The target is a PH domain-containing protein from Flavobacterium.

Target sequence: MNYSENHIFTYIVEFRGGTYCTQVHAENVEASISKWLDNIKKEKNEIMFLGDKTIHALECQINSPIYPPTQLDRLKNIWFLSLNSKSGSFSINIVKTSNS

Starting minibinder, 94 residues: MRIDVPAGNPNLTVTVELYKAKDTDLVHAKVALDYKGDEASFNIIFDKKKATLESLMEELREAIEKYASDFEGYKEAERLVPEAVAKAILEALS

Structure prediction before any mutation:
């Protein structure tokens, strides 16, 4: 049994002009990032230009972050995450959503 | 906030989107480039209280080299973007 409630985090990802949305379960926003990356590895055929080099660049940034997800000014339960790759930038809005 | 940044080359389009952090001085800047239809983009993250023209130019040079080296407009971007974008960012945050 987990220490804390298992939460749903909704990822709204902008990459190369496309918007890609998914949801992950995690204890907190920081833990949700690796869960998100696991999801897109499973679905990489669904996202153009998301090859092994891009995934590796994301892994490197996630495992050694200079800055954690940034809570946006004046908003609750919304964070912004910026990642880079040679194939393009990732602009990510992370929203904590309640279980129904 | 979105900024269209004049770069001094009619074939190079530069835009900047700024995202401000809650209760910190951190700013995320997404820089998007278009050169003759080829596109590149990258983010930089900086502390608005500590940023200078020189520090932003260096971050921009490093990001261009790392993330836009295969971009068709790489040589123009390397030459023009650091100063133009750094000045635009500082003006927007003043």
């Amino acid at each position: 049994m987990n220490y804390s409630e298992n939460h749903i985090f909704t990822y709204i990802v902008e990459f190369r002009g496309g918007t890609y949305c998914t949801q992950v379960h995690a204890e907190n926003v920081e833990a949700s990032i690796s869960k998100w990356l696991d999801n897109i590895k499973k679905e990489k055929n669904e996202i153009m230009f998301l090859g092994d080099k891009t995934i590796h660049a994301l892994e490197c940034q996630i495992n050694s972050p200079i800055y954690p997800p940034t809570q946006l000014d004046r908003l609750k339960n919304i964070w912004f995450l910026s990642l880079n790759s040679k194939s393009g930038s990732f602009s990510i809005n992370i929203v904590k959503t309640s279980n129904s | 906030m979105r900024i269209d940044v004049p770069a001094g080359n009619p074939n190079l389009t530069v835009t900047v989107e700024l995202y401000k952090a809650k209760d910190t001085d951190l700013v995320h800047a997404k820089v998007a480039l278009d050169y003759k239809g080829d596109e590149a983009s990258f983010n930089i993250i900086f502390d608005k209280k500590k940023a200078t023209l020189e520090s932003l130019m260096e971050e921009l040079r490093e990001a261009i080299e790392k993330y836009a080296s295969d971009f068709e407009g790489y040589k123009e971007a390397e030459r023009l973007v650091p100063e133009a974008v750094a000045k635009a960012i500082l003006e927007a945050l003043s």

The site covers target strand residues F80, S82 to S85 and G88 to S91, along with loop residues Y67, T70 to R74 and K86, and helical Q61. Every structure and every effect on binding here comes from computation rather than experiment.

Each mutant is made from, and compared with, the best design so far, called the parent. Mutations are always in the binder.

## Mutant 1

Problem: Does L to D at position 26 outperform the parent in predicted binding?

Solution: No, it underperforms. Binder L26, on strand 3, rests against target Y67, whereas the mutant has no reliable docking arrangement. A charged carboxylate is probably a poor partner for that aromatic ring.

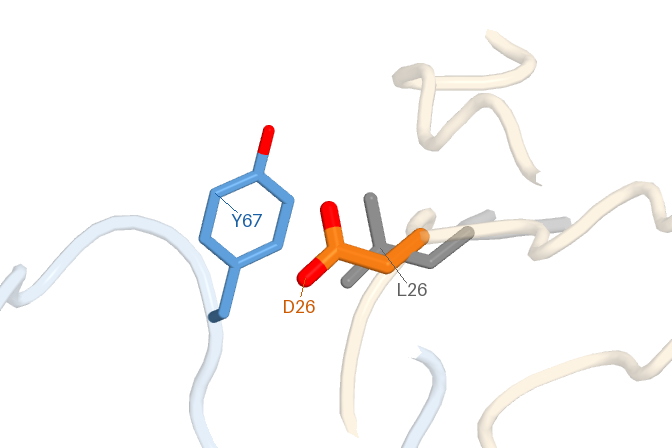
L to D at position 26 beside target Y67, with the old side chain gray, the new one orange and the target blue. Throughout, dashed lines are the polar contacts of just the one model drawn; the discussion ignores those that don't recur across predictions.

## Mutant 2

Problem: What does I to T at position 45 do to predicted affinity?

Solution: It lowers it sharply. Binder I45, on strand 4, also lies against target Y67, and with threonine the binder's placement becomes uncertain. The smaller, more polar side chain likely covers the ring less well.

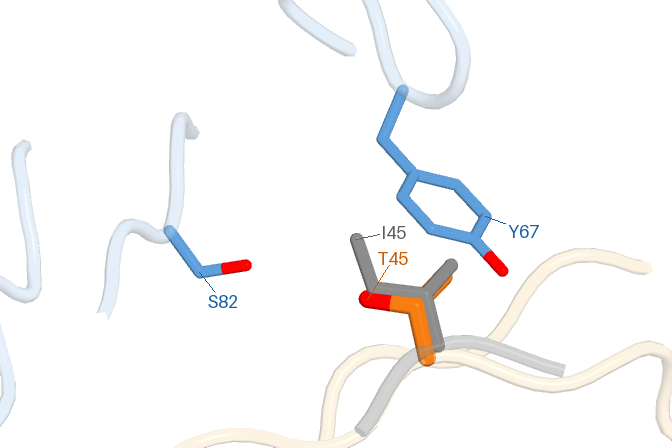
I to T at position 45, with target Y67 and S82.

## Mutant 3

Problem: Does Y to H at position 67 raise predicted binding?

Solution: It doesn't; it lowers it greatly. The binder's own Y67, on helix 1, leans on target N84 and S85. Histidine yields no dependable complex, perhaps because its smaller ring cannot fill the same space.

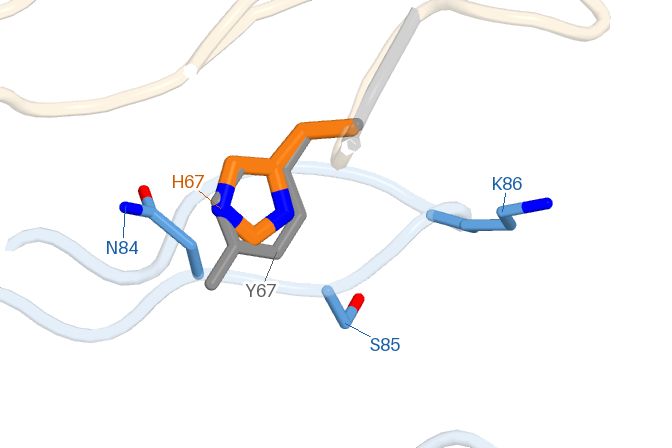
Y to H at position 67, overlaid on the parent's pose, with target N84, S85 and K86.

## Mutant 4

Problem: Is Y to M at position 67 expected to bind better than the parent?

Solution: No, far worse. The model cannot settle on a placement once methionine replaces the ring against target N84 and S85. Hydrophobic character alone seems insufficient here.

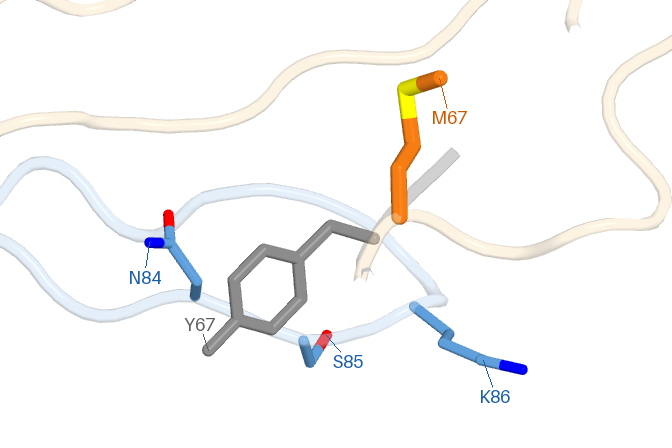
Y to M at position 67, overlaid on the parent's pose, with target N84, S85 and K86.

## Mutant 5

Problem: How does N to L at position 43 affect computed affinity?

Solution: It lowers it steeply. Binder N43, on strand 4, touches target S82 and hydrogen bonds to the L83 backbone and to N84, which also bonds to its backbone. The mutant's docking is unreliable. Leucine gives up the side-chain bonds, apparently without enough new packing to compensate.

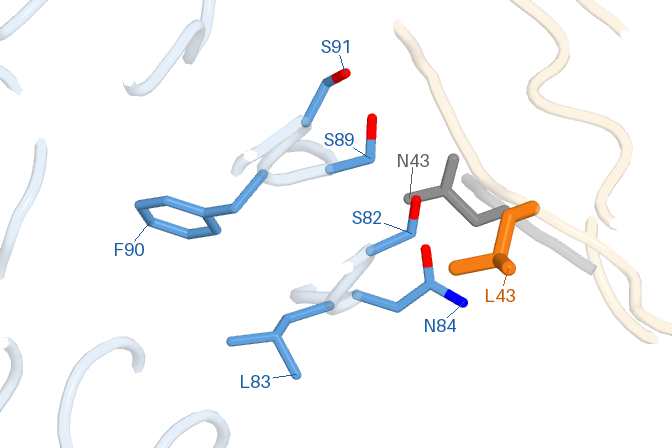
N to L at position 43, with target S82 to N84 and S89 to S91.

## Mutant 6

Problem: Does K to R at position 20 strengthen modelled binding?

Solution: It doesn't; binding is about flat. Binder K20, in a loop, only grazes target L72 and D73, and arginine finds no lasting partner. Binder A21 gains contact with target L72, while binder K22 loses its packing and backbone hydrogen bond with target Q71. These shifts may offset each other, and the parent stays.

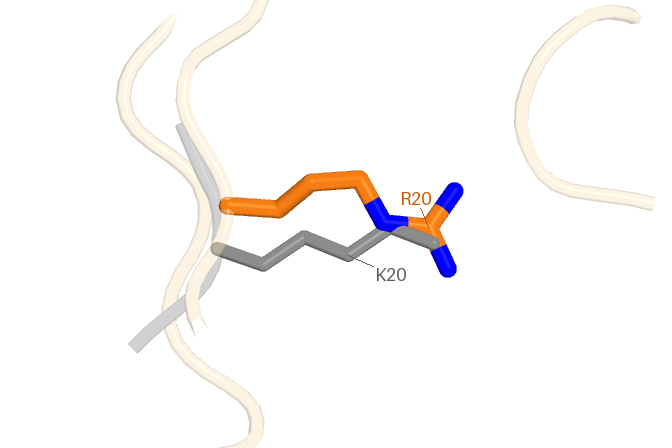
K to R at position 20, with no target residue near enough to draw.

## Mutant 7

Problem: Do Y to W at position 19, K to Q at position 20 and F to G at position 42 together beat the parent in predicted binding?

Solution: No, they fall far short, with no trustworthy pose. In the parent, Y19 on strand 2 meets target F80, K20 skims target L72 and D73, and F42 on strand 4 brushes target N84 and S89. Glycine could loosen the strand, or tryptophan crowd the interface, but the effects cannot be separated.

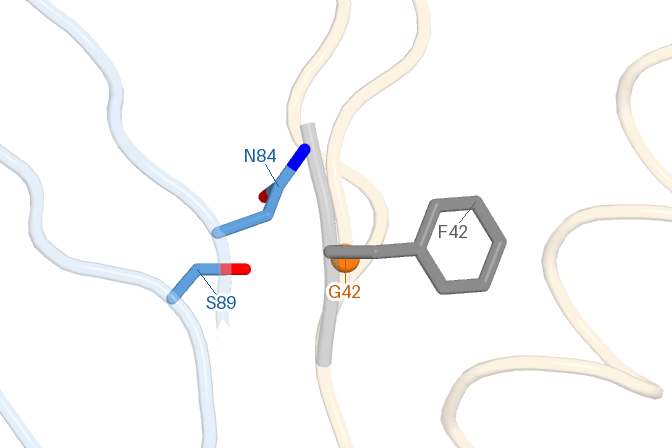
F to G at position 42, with target N84 and S89.

## Mutant 8

Problem: What does F to K at position 42 do to expected affinity?

Solution: It lowers it greatly and leaves the docking uncertain. Binder F42 hardly reaches target N84 and S89, so its contacts do not explain the loss. It may instead support the binder's fold in a way that a charged residue cannot.

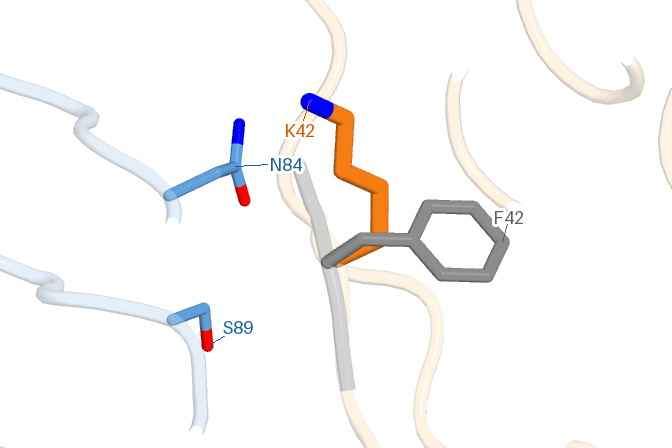
F to K at position 42, with target N84 and S89.

## Mutant 9

Problem: Does Y to T at position 67 raise computed binding?

Solution: It doesn't; it lowers it severely, and no convincing complex emerges. Like histidine and methionine, threonine presumably cannot reproduce the broad face that tyrosine presents to target N84 and S85.

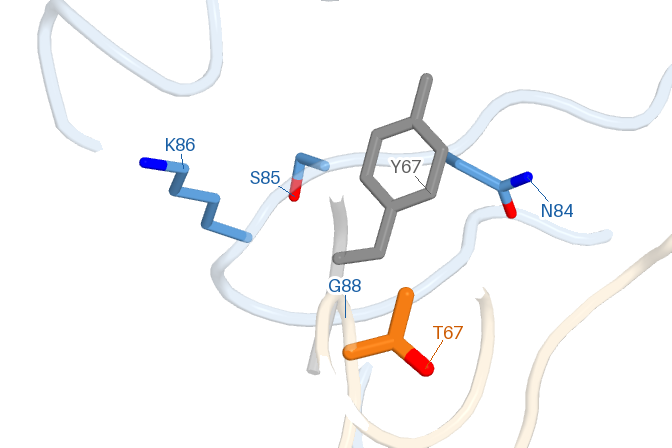
Y to T at position 67, with target N84, S85, K86 and G88.

## Mutant 10

Problem: Does Y to K at position 19 outperform the parent in modelled binding?

Solution: Yes, and it becomes the parent. Lysine keeps tyrosine's contact with target F80, plausibly through its long hydrocarbon stem. Binder N43 gains a hydrogen bond to the target F90 backbone, while binder K22 loses its hold on target Q71. A small resettling of the interface may account for the gain.

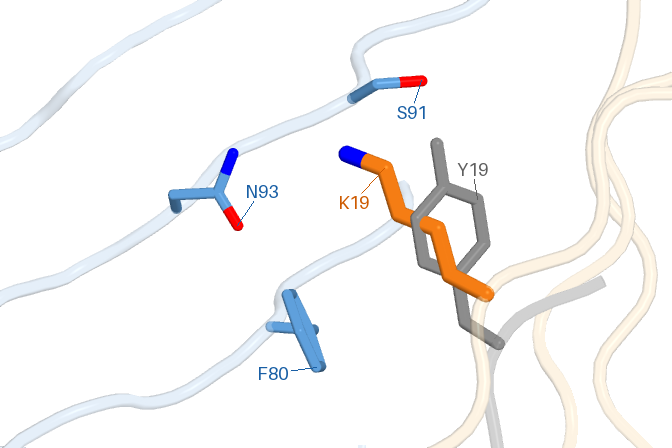
Y to K at position 19, with target F80, S91 and N93.

## Mutant 11

Problem: What do D to E at position 23, L to I at position 26 and N to F at position 43 together do to predicted affinity?

Solution: They raise it, and all three carry forward. Binder F43 loses asparagine's side-chain hydrogen bonds but keeps the backbone bond to target N84, and its packing spreads from target S82 to F80, S89 and S91. Binder I26 sits against target Y67, whereas the parent's L26 only grazes target T70. Binder loop residue 23 goes from brushing target R74 to lying near the like-charged target D73. The ring's wider coverage is an appealing explanation, but no mutation is tested alone here.

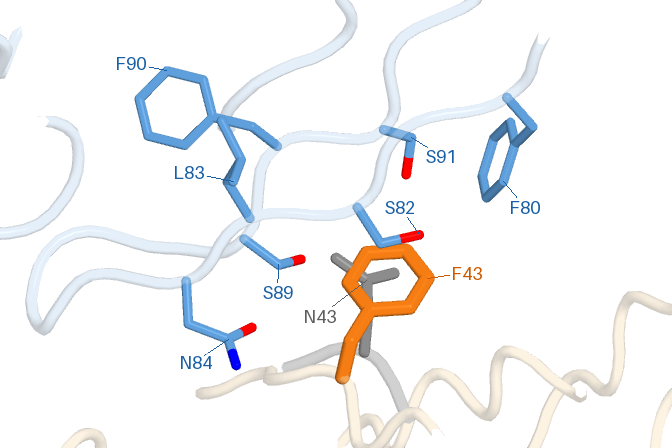
N to F at position 43, with target residues including F80, S82, N84, S89 and S91.

## Mutant 12

Problem: Does F to M at position 42 improve predicted binding?

Solution: It doesn't; binding is essentially level, so F42 stays. Both side chains scarcely reach target N84 and S89, and binder K22 ceases to sit near the like-charged target R74 without evident benefit. Unlike lysine, methionine may supply the hydrophobic bulk this position needs.

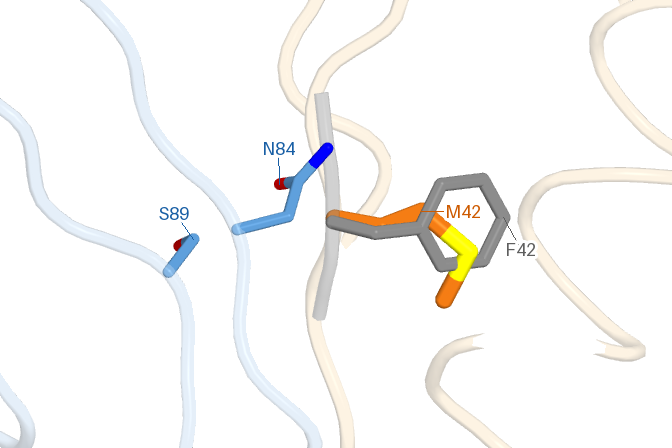
F to M at position 42, with target N84 and S89.

## Mutant 13

Problem: Is S to D at position 41 predicted to bind better than the parent?

Solution: Yes, and the mutation is kept. The parent's S41, on strand 4, hydrogen bonds to the side chain of target S89, while aspartate bonds to both its side chain and its backbone. A carboxylate's paired oxygens seem well suited to these neighboring donors.

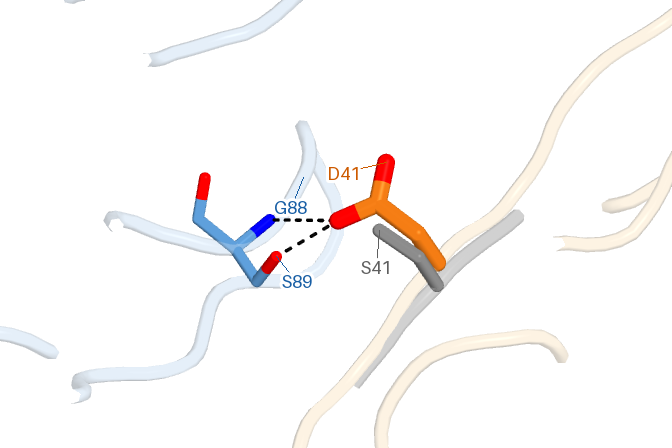
S to D at position 41, with target G88 and S89.

## Mutant 14

Problem: What does F to S at position 43 do to modelled affinity?

Solution: It lowers it, so F43 stays. Serine retains the backbone bond to target N84 but gives up packing with target F80, S82, S89 and S91. New contacts of binder H28 with target L81 and binder I45 with target S82 do not make up the difference, suggesting that the ring's coverage matters.

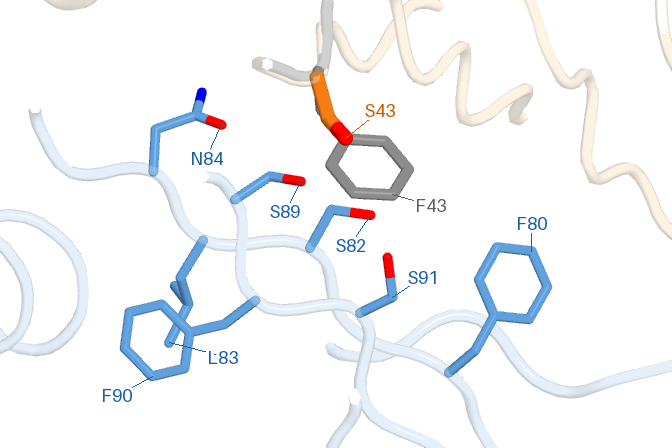
F to S at position 43, with target residues including F80, S82, N84, S89 and S91.

## Mutant 15

Problem: Does T to N at position 24 raise predicted binding?

Solution: It does, giving a new parent. Binder T24, in a loop, has no consistent target partner, and asparagine only just reaches target T70. So light a contact does not explain the gain.

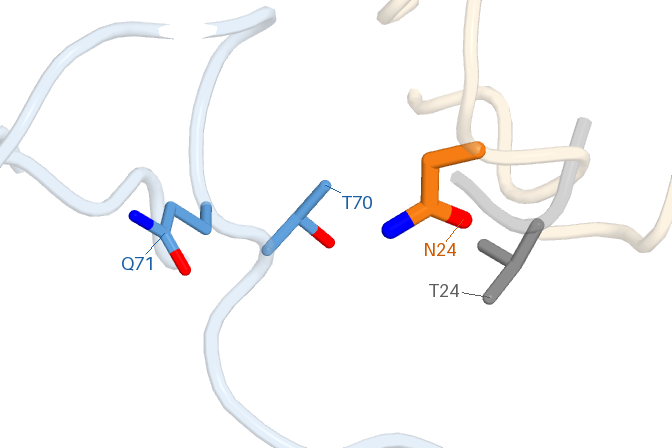
T to N at position 24, with target T70 and Q71.

## Mutant 16

Problem: Does I to D at position 26 outperform the parent in computed binding?

Solution: No, it underperforms by a wide margin. Binder I26 covers target Y67, and aspartate again leaves the pose in doubt. The ring appears to need a nonpolar neighbor in this parent too.

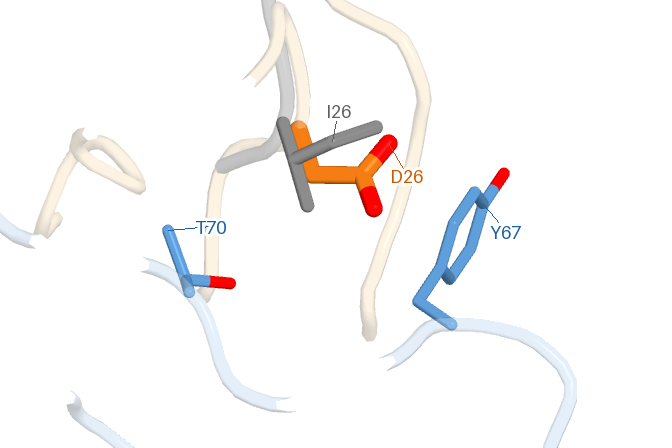
I to D at position 26, overlaid on the parent's pose, with target Y67 and T70.

## What the predictions favor

The best design is mutant 15, which has a confidently modelled interface and far better predicted binding than the start. It carries the new residues K19, E23, N24, I26, D41 and F43.

Final sequence: MRIDVPAGNPNLTVTVELKKAKENDIVHAKVALDYKGDEADFFIIFDKKKATLESLMEELREAIEKYASDFEGYKEAERLVPEAVAKAILEALS

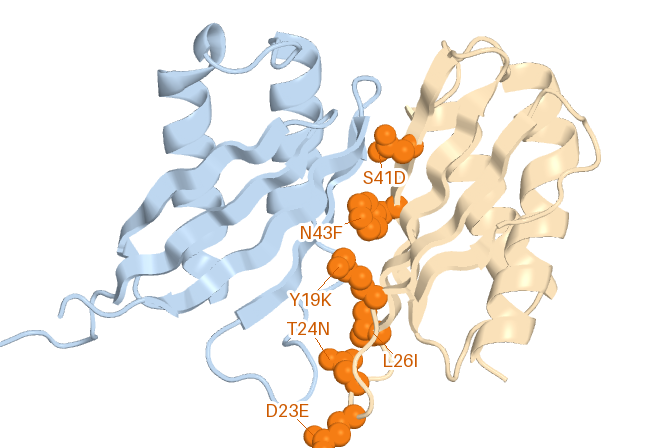
The final complex, with the target pale blue, the binder pale orange and side chains that differ from the start as orange spheres.

The predictions favor a binder strand that combines hydrogen bonds with broad packing. Aspartate at 41 engages target S89, while phenylalanine at 43 covers target F80, S82, S89 and S91 and bonds through its backbone to N84. Branched hydrophobic residues at binder 26 and 45 suit target Y67, and tyrosine at binder 67 suits target N84 and S85. Beside target F80, lysine at binder 19 does better than tyrosine, and asparagine is preferred to threonine at binder 24 for unclear reasons.

Other contacts are present but not tested individually. Binder H28 hydrogen bonds to target T70 and S82, binder S69 bonds to target K86, and binder E23 forms a salt bridge with target R74 despite lying near target D73.

In the binder, the predictions argue against aspartate at 26, threonine at 45, leucine or serine at 43, and histidine, methionine or threonine at 67. They also favor keeping position 42 large and hydrophobic, although it makes little contact with the target.